# An antibody Fv against a MalT-like TPR domain

The starting design is an antibody Fv set against the helices of a MalT-like TPR region domain-containing protein from Streptomyces antimycoticus. All structures and outcomes here come from a structural model, so the effects are plausible predictions that remain untested.

Target: MRRLTGDYAGASELAEQSLKLFRTLGNRHSEAKALQDLGRVQTELRTFTAATDLLARSRALFAEVGDTQGKRKH

Starting design: VH: QVQLVQSGAEVKKPGSSVKVSCKASGYDITNHSVHWVRQAPGQGLEWIGYIFLVIGLLEYNQKFKDKATITADESTNTAYMELSSLRSEDTAVYYCARLTMFRAYWGQGTLVTVSS VL: DIQMTQSPSTLSASVGDRVTITCSASSSVYDVHWYQQKPGKAPKLLIYTSSNLQSGVPARFSGSGSGTEFTLTISSLQPDDFATYYCHQDDSYPWTFGQGTKVEVK

The predicted pose of the binder on its target:
């Protein structure tokens, strides 16, 4: 049992729902994590263009959150 | 491989109802969203709503809340949309679709014609 | 509701032309998707998440934009590209499509 077909595609749609929820709530850290999770699932589905885009968006958002948190101190 | 096959065209009288079926093959319908979209003759695309069984989501465009009823039957791997109290302006092609951020799979469409 | 407004509504073009279609959202969205539809057929996804080309779609198609302004470009129009194009937002419910842009033979 080497193929993960419906499970990965189903997992992708669940992660999409999470991403959309966090975007609606404005939770930027959870959004970045959801983008990362989606990117990893797309890698498992071998959709590498989508995975690269999602992981890049996640890195940019994590950097933004880290910048904001650093600026809050002092 | 992933395929959505819809029931055939229907001709209905005003005031009646119609139930359009959308049978999925190549995947388990319960683990994915099923969206319904209509297209009136010569017009654009209008989103009706969707169902996502495994997480219990069911959402309607408010415009269609009292017109459309979306259901799904896990045992037959089939989604349904029922349109009630049909009027001539409900004449359209109705599509079921699996729509994600990365992919789209559409049924072939079902023409529902409402005329006296 | 987020309105998606496409421009132009109809575009007359010749094979080889560069075609640009714009999509304006009434409020900011994260991404749009672009669909192609030919008469009697279901829509076909061309561009997902604003700029990513769907597998099997010719490289002459491209998408760009962010926020409220998005663009679909066909770099050199081919006979197969005469069709109607729709932008689509899946950012908030109800999901909405642009009114469509018909690309027809000049």

Heavy- and light-chain residues carry H: and L:, while target residues have no prefix. Numbering runs sequentially along each chain.

The heavy chain surrounds E13, with hydrogen bonds from H:H32 and H:S33, a salt bridge from H:R98 and packing from H:T100. H:F52 and H:I55 cover L14 and Q17, while H:M101 and H:F102 reach across E16 toward L38. In the light chain, L:D90 pairs with K20 and L:D31 with R57. L:Y30 rests on R23, L:Y48 lies against A50, and L:N52 hydrogen-bonds to D53. This design is the first lead.

## Step 1: H:F102I+L:D31P

Together these swaps score far below the starting design. The CDR-H3 phenylalanine lies against E16, L38, Q42, A50 and L54, and the CDR-L1 aspartate pairs with R57. The variant cannot be placed reliably, so its contacts are unknown. Proline removes a charge and constrains the backbone, and isoleucine shortens the reach, but their effects cannot be separated here.

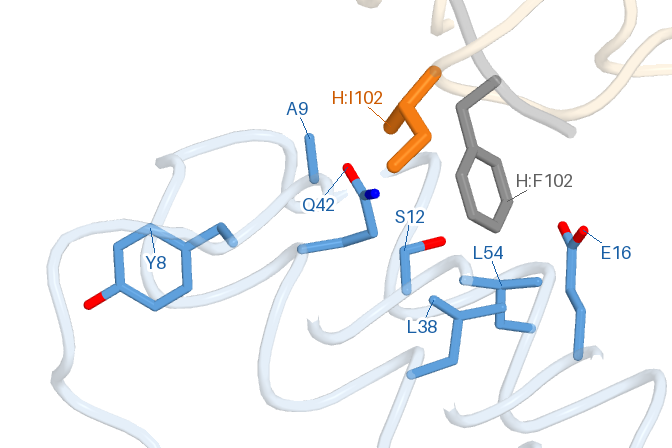
H:F102I near E16, L38, Q42 and L54, with the old side chain gray, the new one orange and target residues blue. Here and below, any dashes link polar atoms that lie close in one sampled model; a bond that most other predictions lack is treated as absent in the text.

## Step 2: H:F52I

Predicted binding is weaker with isoleucine at this CDR-H2 position. The ring spans E13, L14 and Q17, whereas isoleucine keeps only Q17, and H:S33 loses a hydrogen bond to E13. New packing by H:L57 on Q17 and L:W95 on K20 does not compensate. A broad ring probably covers this helix surface better than a compact, branched chain.

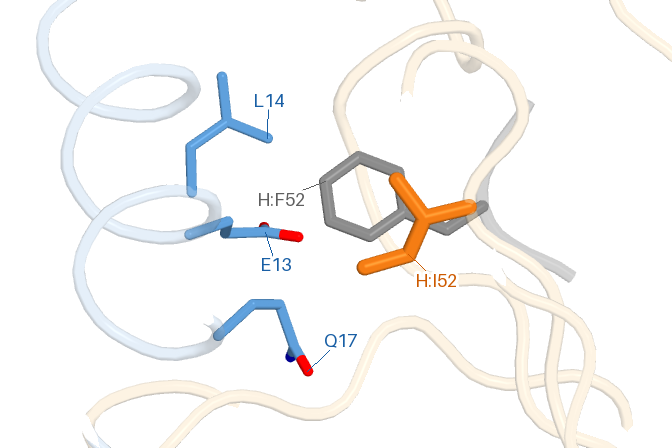
H:F52I beside E13, L14 and Q17.

## Step 3: H:M101F+H:F102L

This CDR-H3 pair brings a large predicted loss. In the lead, H:M101 makes a backbone hydrogen bond to E16 and lies along E16, L19 and L38, next to the H:F102 ring. The variant has no dependable modelled position. Moving the bulky ring one place along may spoil the loop's fit, though neither swap is tested alone.

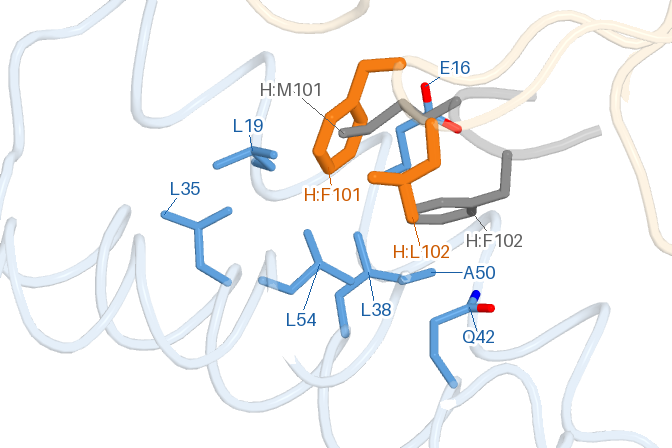
H:M101F+H:F102L among E16, L19, L38, Q42 and L54.

## Step 4: L:D31M

The modelled interaction gets much weaker. Aspartate forms a salt bridge with R57, while methionine only grazes R23 and R57. A neutral side chain cannot balance arginine's charge, which is the likely cost. The lost bridge could also account for much of step 1.

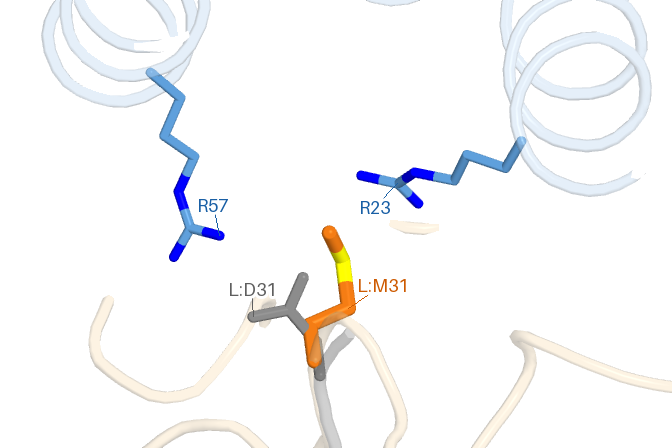
L:D31M with R23 and R57.

## Step 5: L:T49L

Leucine in CDR-L2 is predicted to stabilize the complex, and the variant becomes the current lead. Threonine only brushes D53 and R57. Leucine's contacts are also faint, but extend to L54. A longer nonpolar chain plausibly suits that hydrophobic neighbor, although such light contact only partly explains the gain.

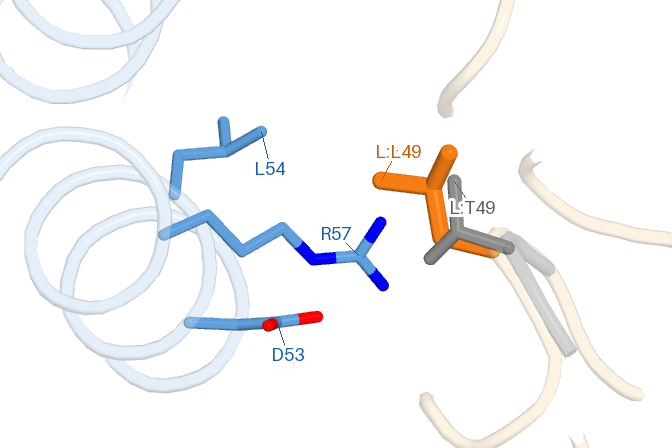
L:T49L near D53, L54 and R57.

## Step 6: L:D90W

This CDR-L3 swap scores below the current lead. The backbone hydrogen bond to K20 survives, but the salt bridge goes, and H:F102 no longer lies against E16. As at R57, a basic target residue appears to prefer an acidic partner to nonpolar bulk.

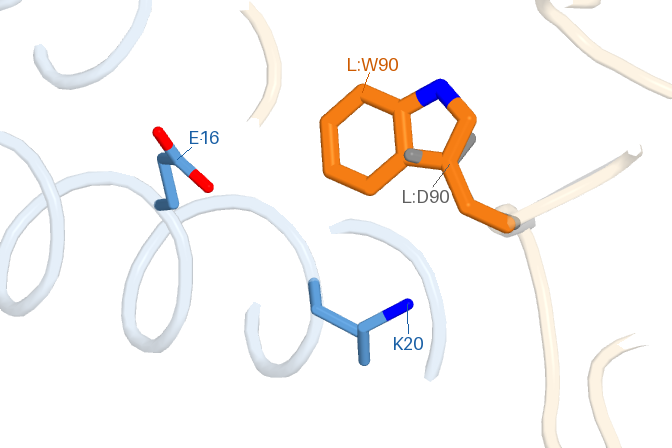
L:D90W beside E16 and K20.

## Step 7: H:L57K

The result is a predicted gain, and the lysine is carried forward with L:T49L. This CDR-H2 leucine just skims Q17, and lysine makes no lasting contact with the target. Meanwhile, H:I55 loses its packing on L14. The contacts do not explain the improvement, though lysine may be better suited to a site facing solvent.

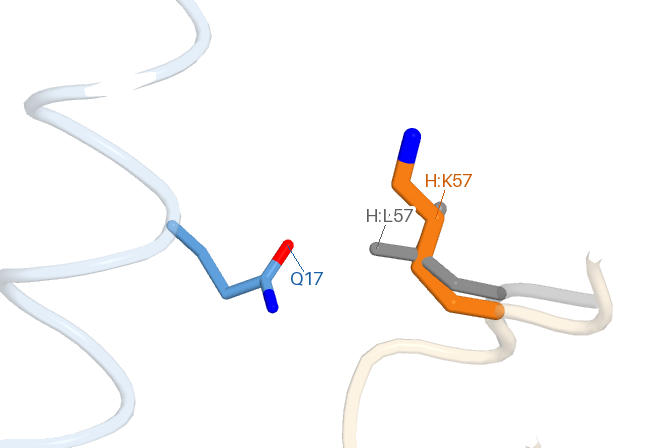
H:L57K near Q17.

## Step 8: H:T100R

Arginine at this CDR-H3 position is predicted to destabilize the complex. Threonine simply rests on E13. Arginine lies along S12, E13 and E16, hydrogen-bonds to S12 and forms a salt bridge with E16. However, H:F102 loses contact with E16 and L54, and L:D90 ends up close to the like charge of E16. The disturbance to its neighbors seems to outweigh the new bonds.

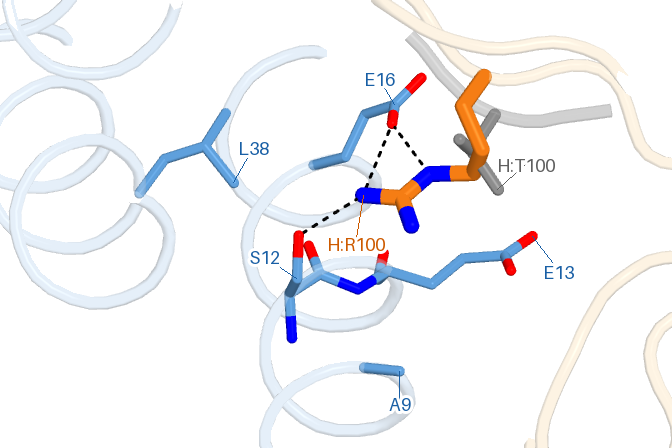
H:T100R with S12, E13 and E16.

## Step 9: H:N31F

Predicted binding is essentially unchanged, so the current lead stays. The CDR-H1 asparagine has only glancing contact with R2, D7 and G10, and phenylalanine settles against R3. Packing at this edge of the site apparently adds little.

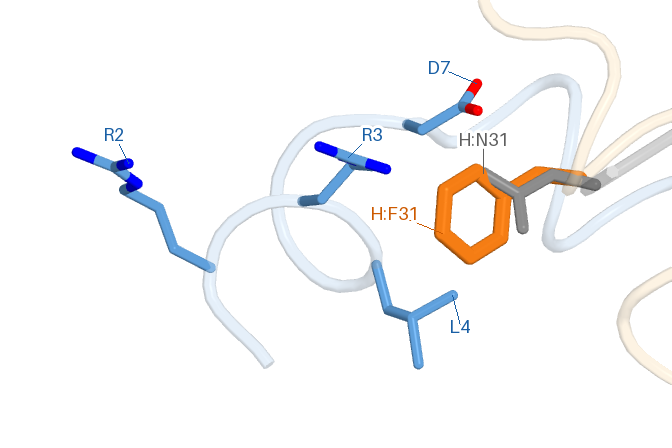
H:N31F near R2, R3 and D7.

## Step 10: H:F102G

Removing this side chain gives a predicted loss. Glycine retains none of the ring's contacts from E16 across to L54. H:M101 shifts from L19 toward L38 and Q42, H:R103 meets L45, and L:D90 loses its backbone hydrogen bond to K20. The neighbors seem unable to make up for the vacated nonpolar surface, and glycine may also loosen the loop.

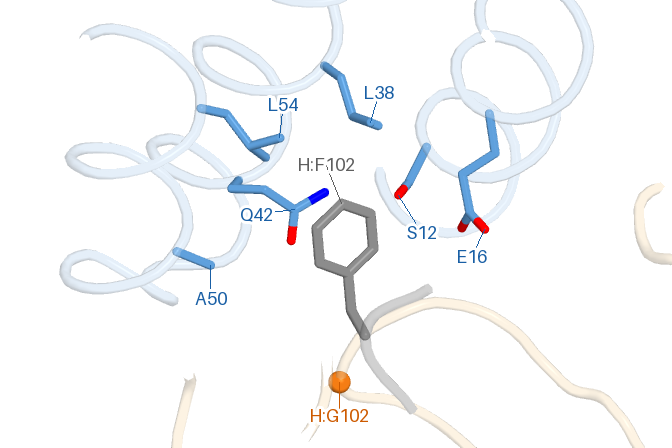
H:F102G with E16, L38, Q42, A50 and L54.

## Step 11: H:F52Y+H:F102I

The modelled interaction gets stronger, and both swaps join the current lead. Tyrosine keeps the ring's packing on E13 and Q17. Isoleucine covers less than phenylalanine, retaining Q42 and A50, but the light chain engages more closely. L:Y48 hydrogen-bonds to the backbone of A50, L:L49 presses on L54, and L:N52 meets T49.

The smaller CDR-H3 residue may let the light chain settle in, but neither swap can be credited alone. Its acceptability here casts further suspicion on L:D31P in step 1, although the surrounding sequence differs.

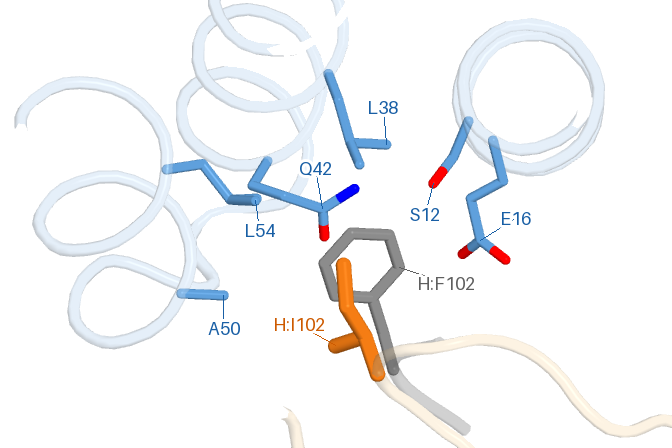
H:F102I with L38, Q42, A50 and L54.

## Step 12: H:Y52E

Glutamate scores below the current lead. Where tyrosine covers E13 and Q17, it makes only faint contact with Q17. H:S33 loses a hydrogen bond to E13 and H:I55 leaves Q17, although H:R98 regains a salt bridge with E13. Losing the ring probably hurts, and an acid beside E13 may add repulsion.

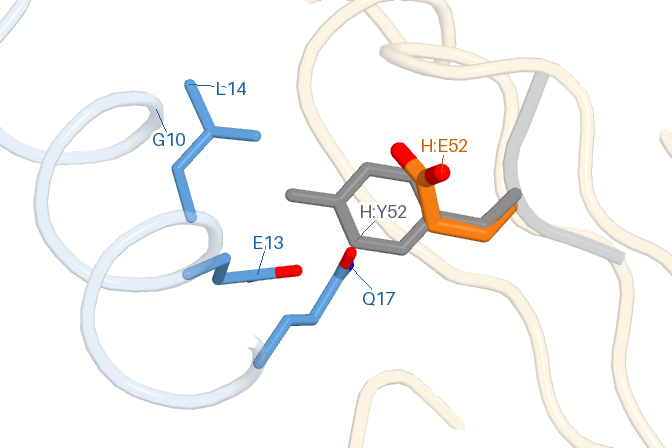
H:Y52E beside E13, L14 and Q17.

## Step 13: H:Y52I

Predicted binding is weaker than with tyrosine. Isoleucine keeps Q17 but gives up E13. H:Y50 now packs against Q17 and hydrogen-bonds to it, while H:I55 moves from Q17 to L14. The repeat of step 2 in a different background supports a preference for an aromatic ring that reaches E13.

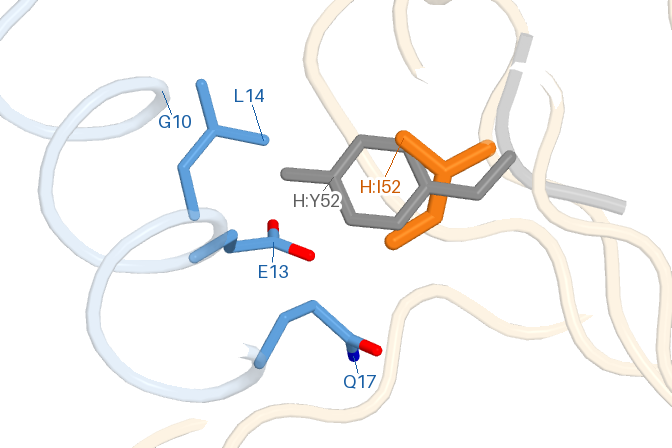
H:Y52I with E13, L14 and Q17.

## Step 14: L:L49V+L:N52P

These CDR-L2 swaps are predicted to destabilize the complex. Valine keeps the backbone hydrogen bond to R57, but lies against R57 instead of L54. Proline still touches D53, yet loses asparagine's hydrogen bond to it and the packing on T49. H:I102 also leaves A50, while H:H32 gains contact with G10. Either the shorter reach or the missing donor could be responsible.

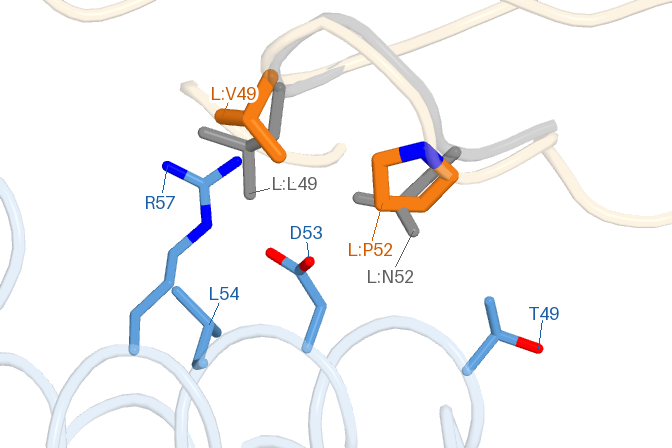
L:L49V+L:N52P with T49, D53, L54 and R57.

## Step 15: L:Y93F

The variant scores about level with the current lead and is not kept. Neither ring at this CDR-L3 position holds a stable contact with the target, so the hydroxyl appears to matter little.

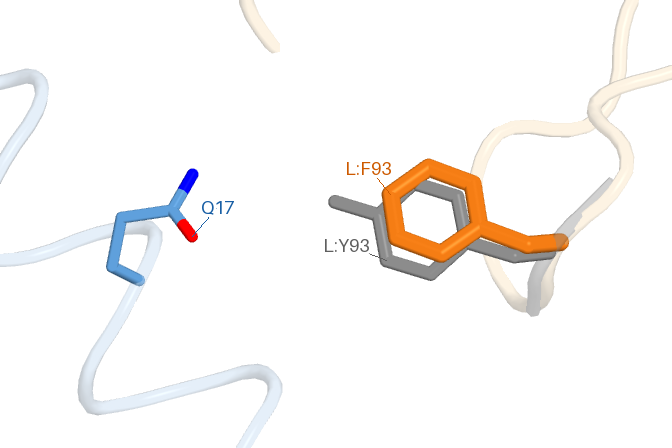
L:Y93F near Q17.

## The final design

The best design is that of step 11, carrying H:F52Y+H:L57K+H:F102I+L:T49L. It scores far above the start, and its interface is modelled with confidence.

Final design: VH: QVQLVQSGAEVKKPGSSVKVSCKASGYDITNHSVHWVRQAPGQGLEWIGYIYLVIGKLEYNQKFKDKATITADESTNTAYMELSSLRSEDTAVYYCARLTMIRAYWGQGTLVTVSS VL: DIQMTQSPSTLSASVGDRVTITCSASSSVYDVHWYQQKPGKAPKLLIYLSSNLQSGVPARFSGSGSGTEFTLTISSLQPDDFATYYCHQDDSYPWTFGQGTKVEVK

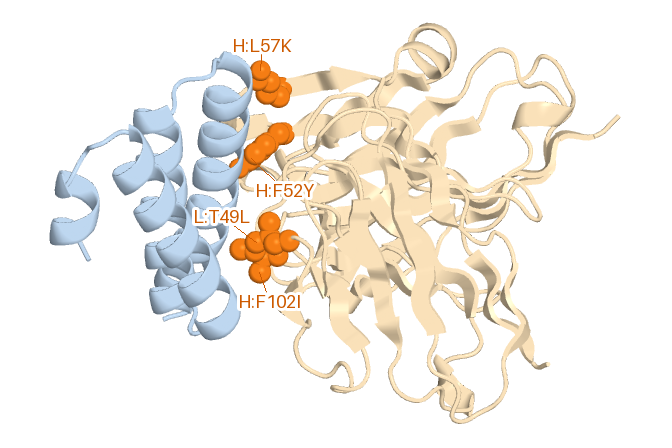
The whole final complex, with the target pale blue, the binder pale orange and the side chains that differ from the start as orange spheres.

## What this target wants

The predictions favor acidic side chains at L:31 and L:90, facing R57 and K20, and an aromatic ring at H:52 across E13 and Q17. H:H32 and H:S33 supply hydrogen bonds to E13, and H:M101 lies along E16, L19 and K20. The patch around Q42, A50 and L54 appears to suit nonpolar side chains, with isoleucine at H:102, modelled alongside H:Y52, and leucine at L:49. Nearby, L:Y48 and L:N52 provide hydrogen bonds to A50 and D53. Lysine is favored over leucine at H:57, for reasons the contacts leave open.

The predictions argue against replacing either aspartate with a nonpolar residue, removing the ring at H:52, emptying H:102 or putting arginine at H:100. The pairs H:M101F+H:F102L and L:L49V+L:N52P are also disfavored. Across this surface, a new contact seems worthwhile only when the neighboring charge pairs and packing stay largely in place.